# Fitting a nanobody to the ribonuclease P protein of Porphyromonas

## The target and its surface

The target is the protein component of ribonuclease P from Porphyromonas, possibly a single domain of it. This small protein helps an RNA enzyme trim precursor transfer RNAs. The binder is a nanobody of 120 residues, and both chains are numbered sequentially from their first residue.

Target sequence: MSKATFPKSQRLYLNSHKERVFSSRTGFVAYPFKVVYACGKEVDMLAPVELLVSVPKKRLKHAVDRNLVKRRTKEAYRLHKNELLAQAEKSFGLLVAFLYIGDGISSYSAIEQGVKKALRKLTEVCRSLERKEETE

Starting nanobody sequence: QVQLQESGGGLVQPGGSLRLSCAASGSIYRLNNQGWYRQTPGNQRELVATIEDDGDTNYADSLKGRFTISRENAENTVYLQMNSLKPEDTAIYYCKYIVFTEPLGSYDYWGQGTQVTVSS

Folding the sequences together gives this model.
Amino acid sequence: MSKATFPKSQRLYLNSHKERVFSSRTGFVAYPFKVVYACGKEVDMLAPVELLVSVPKKRLKHAVDRNLVKRRTKEAYRLHKNELLAQAEKSFGLLVAFLYIGDGISSYSAIEQGVKKALRKLTEVCRSLERKEETE
Amino acid sequence: QVQLQESGGGLVQPGGSLRLSCAASGSIYRLNNQGWYRQTPGNQRELVATIEDDGDTNYADSLKGRFTISRENAENTVYLQMNSLKPEDTAIYYCKYIVFTEPLGSYDYWGQGTQVTVSS
């Protein structure tokens, strides 16, 4: 079994792709995250899902704490992303941002629960887009 | 520009119950995450419960079903029902609303806090 990875192609870093997400105003809460996303239709997607994890200074003042939360979030994502990636490949793909809204440093268990909820909801978004595409 | 008014705190014997209320008013266009937190002196505020825009709830692991968060949307009011109270539940309880301004921006609004004291 190879270890789960988070390669650069699965990271949301291109400015045009970020702008698509930031302008979408579409999202939901999966505590400790606010999740914002956009459909990848007519986007030259680098991967079926492109993810950005943001931990603002107002949530965690010290960089070491922000990096800890980012690492925990990315680890949970790496372990649980596969169903979402499979569904996104069947559709237009998704551009996704996770915004940390927790107070203080959330435990790995809390972060993992939030990531799993986010992934379940994003997977349903992909299924909903696939169903609309098939019926049109 | 959101104002939060908490009520329902007080003194209670172990095993007792309290119901906290948090009424929100002001420029309430969209409320995406509402919750209750508690704090003891010298410690950080800790999550008690949240209720999300889809109605899903989250609880601190240690509460084991003793607390229930609920929302009355017509009144913009969030409740925390606290049952089987223990001395370790003694704290100041705060309600919190998060209003999102941009995809990656937010403002946190906190209530003034309401004291809950559980003493034998």

The site combines apolar and basic surface. Val21, Phe22, Val29, Val36, Ala97, Leu99 and Ile101 supply greasy area, Tyr31 adds an aromatic ring, and Lys34, Lys58, Arg59, Lys117 and Lys121 bring positive charge. All structures and effects here come from computation, scored at the interface; none has been measured in an experiment.

Each round tests its replacements on the current lead, which changes only when a variant is predicted to be better.

## The third loop on the greasy strands

Problem: Can I order Asp53→Asn + Pro103→Val without worrying about losing binding?

Solution: No, predicted binding likely drops, so the starting design remains the current lead. Binder Pro103, in the third loop, rests on target Phe22 and Val36, while Asp53, in the second, only grazes Gly27, Phe28 and Val29. The variant has no trustworthy modelled placement, so its new contacts cannot be read. Valine is apolar too, so simple chemistry does not explain the loss, and the pair cannot be separated.

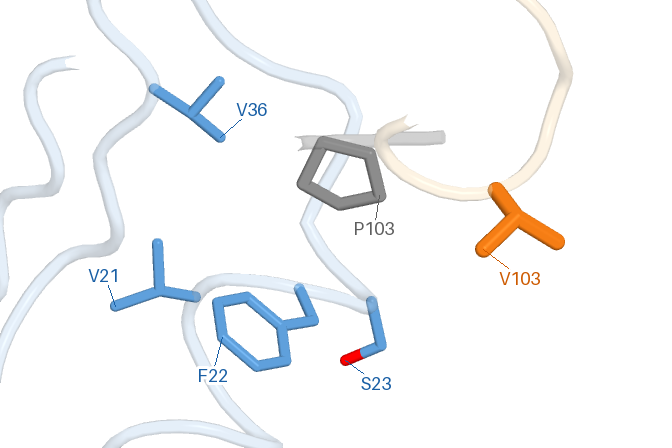
Pro103→Val laid onto the earlier design's pose, with the old side chain gray, the new one orange and target residues Val21, Phe22, Ser23 and Val36 blue. The close-ups each come from a single predicted structure, whose polar contacts are dashed; the text counts only contacts that most of the models share.

Problem: What would you expect if Asn32→Trp + Phe100→Pro + Ser106→Gly were applied to the binder?

Solution: Expect much weaker predicted binding; the current lead stays. Before the change, third-loop Phe100 packs against target Val29, Lys34 and Ile101, and Ser106 hydrogen-bonds to Lys58 and Arg59. First-loop Asn32 has only slight contact with Val29. The model gives no dependable pose afterwards. Losing an aromatic ring and a hydroxyl together probably hurts, though the share of each replacement is unknown.

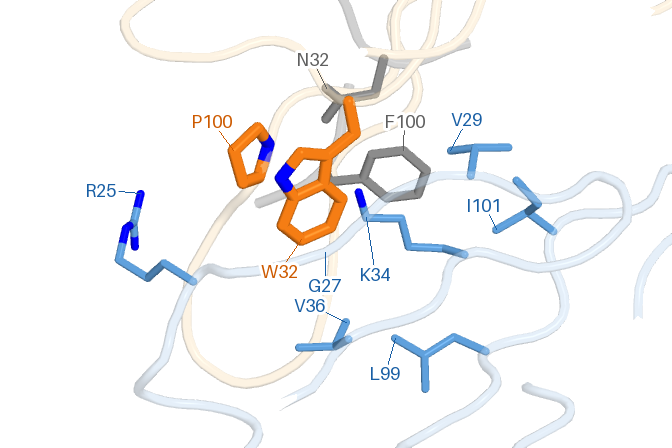
Asn32→Trp and Phe100→Pro near target residues Val29, Lys34, Val36, Leu99 and Ile101.

Problem: Is Phe100→Met + Ser106→Ala expected to increase the affinity of the binder for the target?

Solution: No; a large decrease is predicted, and the current lead is kept. The same two anchors change: Phe100 on Val29, Lys34 and Ile101, and Ser106 at Lys58 and Arg59. Again the variant's position is too uncertain to interpret. Methionine is apolar but not aromatic, and alanine lacks serine's hydroxyl, so either loss may contribute.

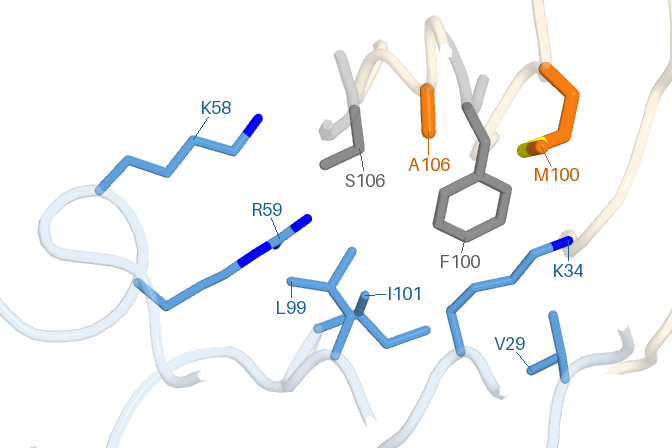
Phe100→Met and Ser106→Ala laid onto the earlier design's pose, near target residues Val29, Lys34, Lys58, Arg59 and Ile101.

Problem: Can I order Gly105→Glu + Tyr107→Glu without worrying about losing binding?

Solution: Yes, predicted binding should improve, and this variant becomes the current lead. Both positions lie in the third loop and have only marginal contact with the target, 105 near Leu99 and 107 near Lys58, before and after. Neighbouring Leu104 now packs on Val36 and Ala97 instead of Leu99. Added negative charge probably suits this basic surface, but the two glutamates are not tested apart.

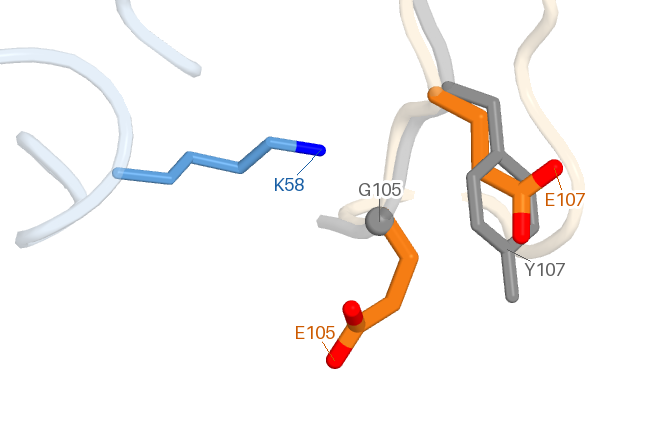
Tyr107→Glu and Gly105→Glu, with target residue Lys58.

## The second loop, between Val29 and Lys117

Problem: What would you expect if Asn58→Lys were applied to the binder?

Solution: Expect roughly unchanged predicted binding, so the current lead stands. Asn58 sits in the second loop and only brushes target Tyr31. The lysine gains a hydrogen bond to the backbone of Tyr31, yet this brings no overall benefit. One possible reason is that another positive charge is poorly matched to a site already rich in lysine.

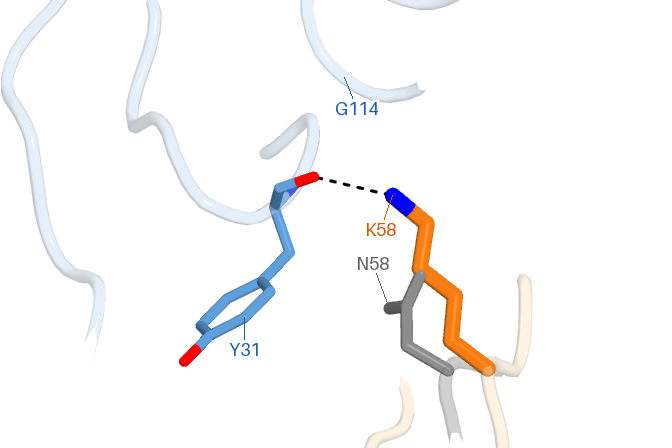
Asn58→Lys beside target residues Tyr31 and Gly114.

Problem: Is Glu52→Asn + Ile98→Val + Ser106→Thr expected to increase the affinity of the binder for the target?

Solution: No; no real change is predicted, and the current lead remains. Second-loop Glu52 gives up its salt bridge with Lys117 and its contacts with Ala30 and Tyr31; Asn52 packs on Val29 and hydrogen-bonds to its backbone. In the third loop, the smaller Val98 loses the packing on Ile101, while Thr106 keeps the hydrogen bonds to Lys58 and Arg59. Gains and losses may cancel, but this trio cannot show which is which.

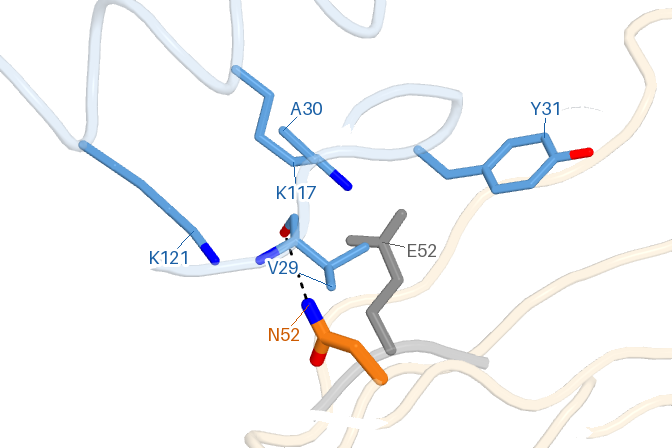
Glu52→Asn near target residues Val29, Ala30, Tyr31, Lys117 and Lys121.

Problem: Can I order Glu52→Asn by itself without worrying about losing binding?

Solution: Yes, predicted binding should improve by a large margin, and this variant is the new current lead. Asn52 again trades the Lys117 salt bridge for packing on Val29 and a hydrogen bond to its backbone. Nearby, Asp56 gains a salt bridge with Lys121, and the backbone of Thr57 hydrogen-bonds to Lys117. A neutral, shorter side chain probably suits Val29 better. Compared with the previous round, the companions Ile98→Val and Ser106→Thr appear to have cancelled the gain between them.

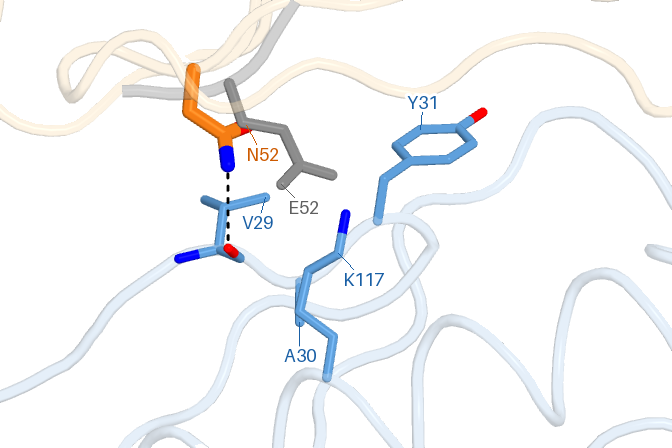
Glu52→Asn near target residues Val29, Ala30, Tyr31 and Lys117.

## The first loop and its third-loop neighbours

Problem: What would you expect if Leu31→Ile + Glu102→Gly were applied to the binder?

Solution: Expect much weaker predicted binding; the current lead holds. First-loop Leu31 packs on target Phe28, and Ile31 finds no lasting contact. Gly102, in the third loop, gains a backbone hydrogen bond to Lys34, but Asn58 loses Tyr31 and Pro103 loses Ser23 and Ser24. The lost apolar contact at Phe28 may matter, though the pair leaves that open.

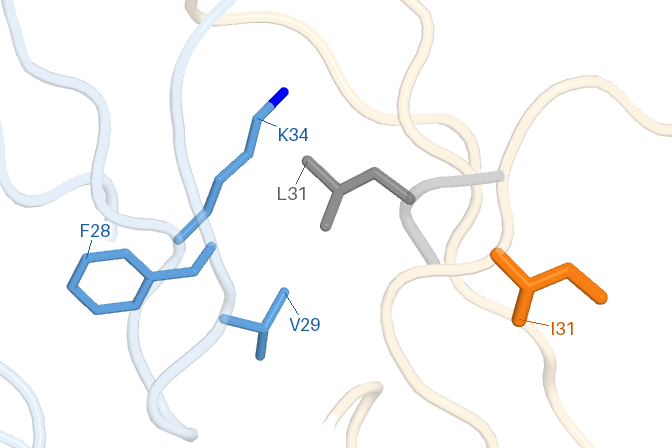
Leu31→Ile near target residues Phe28, Val29 and Lys34.

Problem: Is Asn33→Asp + Asp108→Glu expected to increase the affinity of the binder for the target?

Solution: No; a large decrease is predicted, and the current lead is unchanged. Asn33, in the first loop, packs on target Val29, and Asp108, in the third, forms a salt bridge with Arg59. No reliable arrangement emerges for the variant. A charge placed against apolar Val29 is a plausible problem, but the longer acid at 108 could also be responsible.

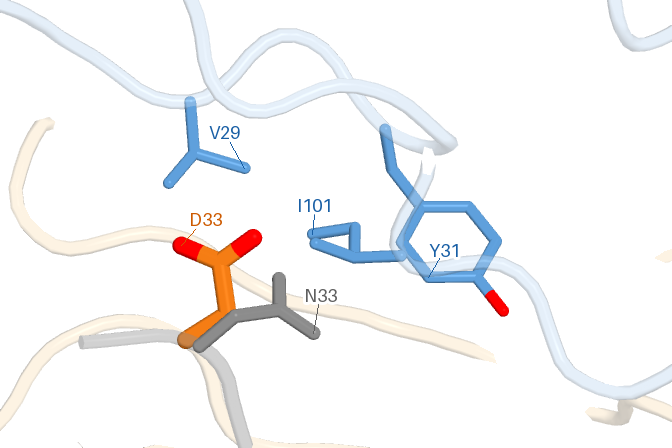
Asn33→Asp laid onto the earlier design's pose, near target residues Val29, Tyr31 and Ile101.

Problem: Can I order Ile98→Phe + Pro103→Gln without worrying about losing binding?

Solution: No, predicted binding likely drops sharply, and the current lead stays in place. Ile98 packs on target Ile101. Pro103 covers Phe22, Ser23, Ser24 and Val36, and its backbone hydrogen-bonds to Lys34. The modelled complex is too unsure to show what replaces these contacts. Polarity alone is not a safe explanation, since apolar valine at 103 also belongs to a losing pair.

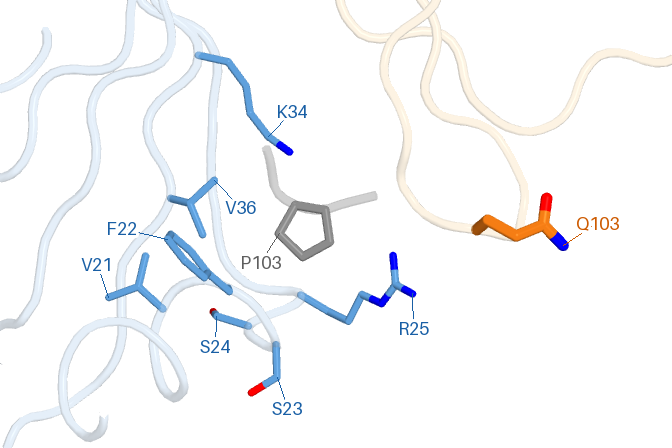
Pro103→Gln laid onto the earlier design's pose, near target residues Phe22, Ser23, Ser24, Lys34 and Val36.

Problem: What would you expect if Leu31→Ile were applied alone?

Solution: Expect much weaker predicted binding, so the current lead survives. With no companion to blame, the replacement itself carries the loss in this setting. Leu31's packing on Phe28 disappears, and Pro103 and Leu104 lose contact with Ser23 and Ala97. The two side chains are equally greasy, so the difference probably lies in shape.

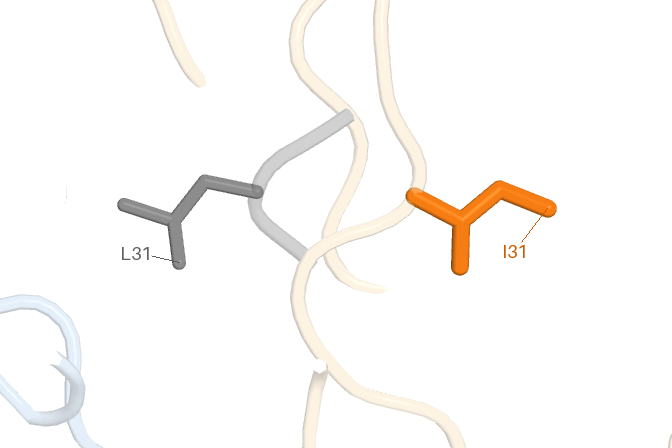
Leu31→Ile, with the old binder laid onto the new pose; no target residue is close enough to be drawn.

Problem: Is Tyr29→Gly + Leu31→Ile + Ile98→Val expected to increase the affinity of the binder for the target?

Solution: No; a large decrease is predicted, and the current lead is retained. Leu31 again loses Phe28, and the smaller Val98 gives up Ile101 for a faint touch on Arg59. Tyr29 has no lasting target contact in either form. The loss fits what Leu31→Ile does alone; any further effect of the other two is hidden.

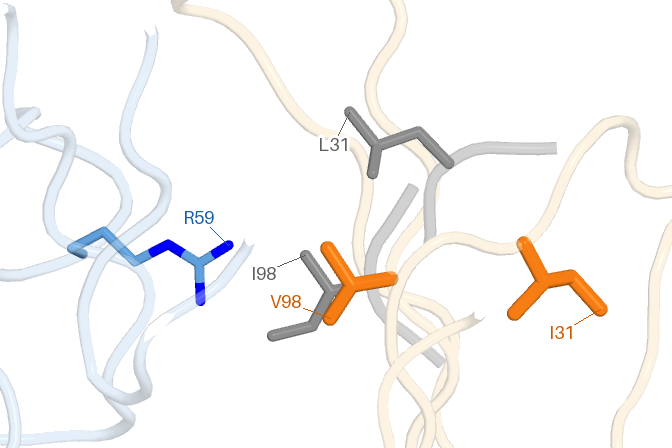
Leu31→Ile and Ile98→Val, with the old binder laid onto the new pose, near target residue Arg59.

Problem: Can I order Leu31→Ile + Gln34→Thr + Val99→Ser without worrying about losing binding?

Solution: Yes, predicted binding should improve, and this trio becomes the current lead. Ile31 now packs on target Gly27 and Lys34 instead of losing its footing. Positions 34 and 99 have no lasting target contact before or after, so their smaller side chains probably act within the nanobody. Whether one or both are needed is unknown.

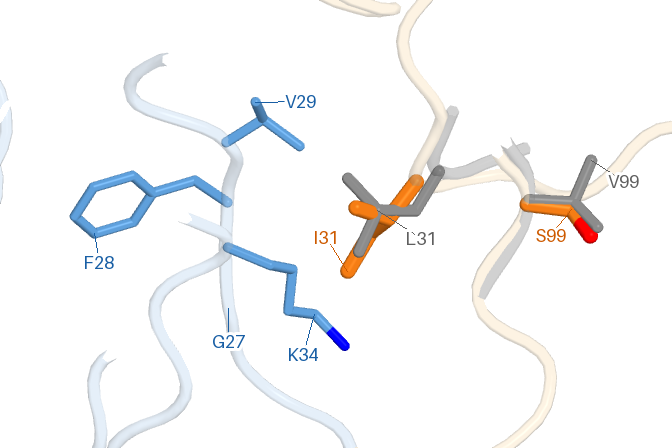
Leu31→Ile and Val99→Ser near target residues Gly27, Phe28, Val29 and Lys34.

## Across all three loops

Problem: What would you expect if Asn33→Leu + Asn58→Met + Leu104→Met were applied to the binder?

Solution: Expect roughly unchanged predicted binding; the current lead remains. Leu33 packs on target Val29 and Tyr31, which Asn33 hardly reaches. Met58 stays on Tyr31, and Met104 keeps Phe22, Val36 and Ala97 while adding Leu99. More apolar contact brings no net gain, and the contacts do not say why.

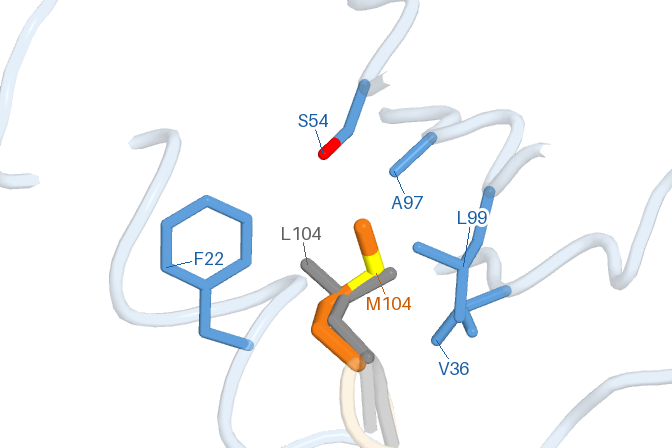
Leu104→Met near target residues Phe22, Val36, Ala97 and Leu99.

Problem: Is Asp108→Phe expected to increase the affinity of the binder for the target?

Solution: No; a large decrease is predicted, and the current lead is kept. Asp108 forms a salt bridge with target Arg59, whereas Phe108 merely packs on it. Pro103 and Leu104 also lose their contacts with Ser23 and Ala97. Giving up the negative charge opposite an arginine is the likely cause.

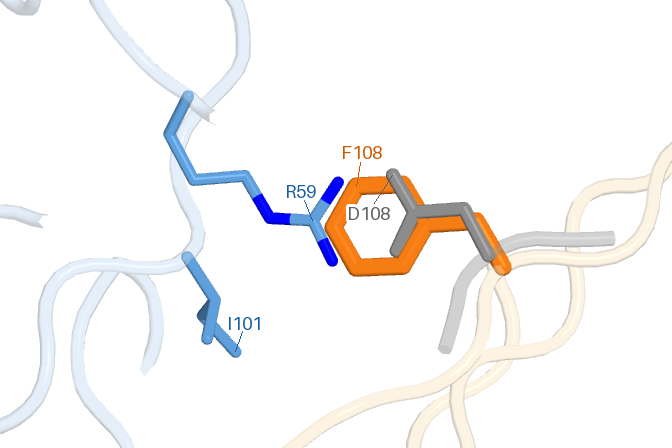
Asp108→Phe near target residues Arg59 and Ile101.

Problem: Can I order Asn33→Gln + Asp56→Glu without worrying about losing binding?

Solution: No, predicted binding likely drops sharply, and the current lead is not replaced. Second-loop Asp56 bridges both Lys117 and Lys121; Glu56 holds only Lys121. Gln33 packs on Tyr31. The charge is the same, so the longer acid may fit less well between the lysines, but Asn33→Gln could share the blame.

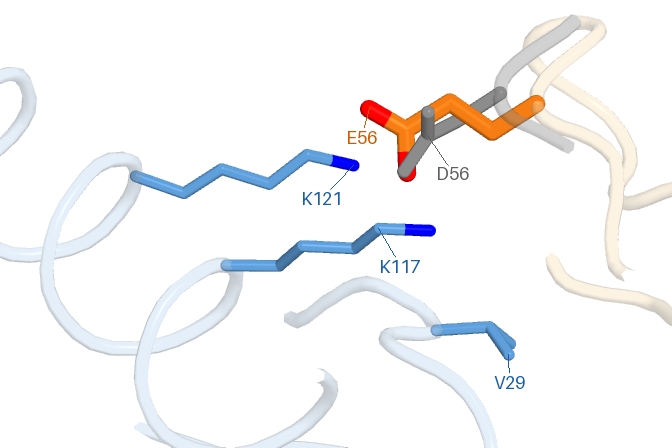
Asp56→Glu near target residues Val29, Lys117 and Lys121.

## The complete complex

The best design overall combines Gly105→Glu + Tyr107→Glu, Glu52→Asn, and Leu31→Ile + Gln34→Thr + Val99→Ser. It is predicted to bind far better than the starting nanobody, with a confident modelled interface.

Best design sequence: QVQLQESGGGLVQPGGSLRLSCAASGSIYRINNTGWYRQTPGNQRELVATINDDGDTNYADSLKGRFTISRENAENTVYLQMNSLKPEDTAIYYCKYISFTEPLESEDYWGQGTQVTVSS

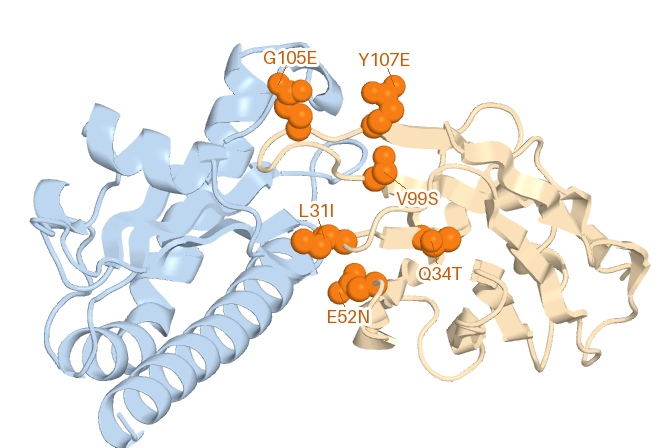
The whole complex, target pale blue and binder pale orange, with side chains that differ from the start shown as orange spheres.

## What this target wants from a binder

The predictions favor an apolar third loop over the greasy strands. Phe100 covers Val29, Lys34 and Ile101; Pro103 and Leu104 cover Phe22 and Val36; Ile98 meets Ile101. Changes at 98, 100 and 103 never appear in an improved design, but they always come with companions, so their individual costs are uncertain. Methionine at 104 seems tolerable within its trio.

Around this core, acids should face the target's bases. Asp108 opposite Arg59 has the clearest support, because phenylalanine fails there alone. Asp54 and Asp56 meet the lysines at 117 and 121, though 54 is never varied and 56 only alongside another change. The glutamates at 105 and 107 help as a pair. Ser106 offers hydrogen bonds to Lys58 and Arg59; threonine preserves them, while glycine and alanine occur only in losing combinations.

Position 52 is the exception to the acidic rule: beside Val29, neutral asparagine is strongly preferred to glutamate. Position 31 depends on its surroundings, with isoleucine costly alone but favorable alongside Thr34 and Ser99. It is best to avoid removing Asp108's charge, and to avoid judging a replacement by added contacts alone: Asn58→Lys gains a hydrogen bond and no predicted advantage.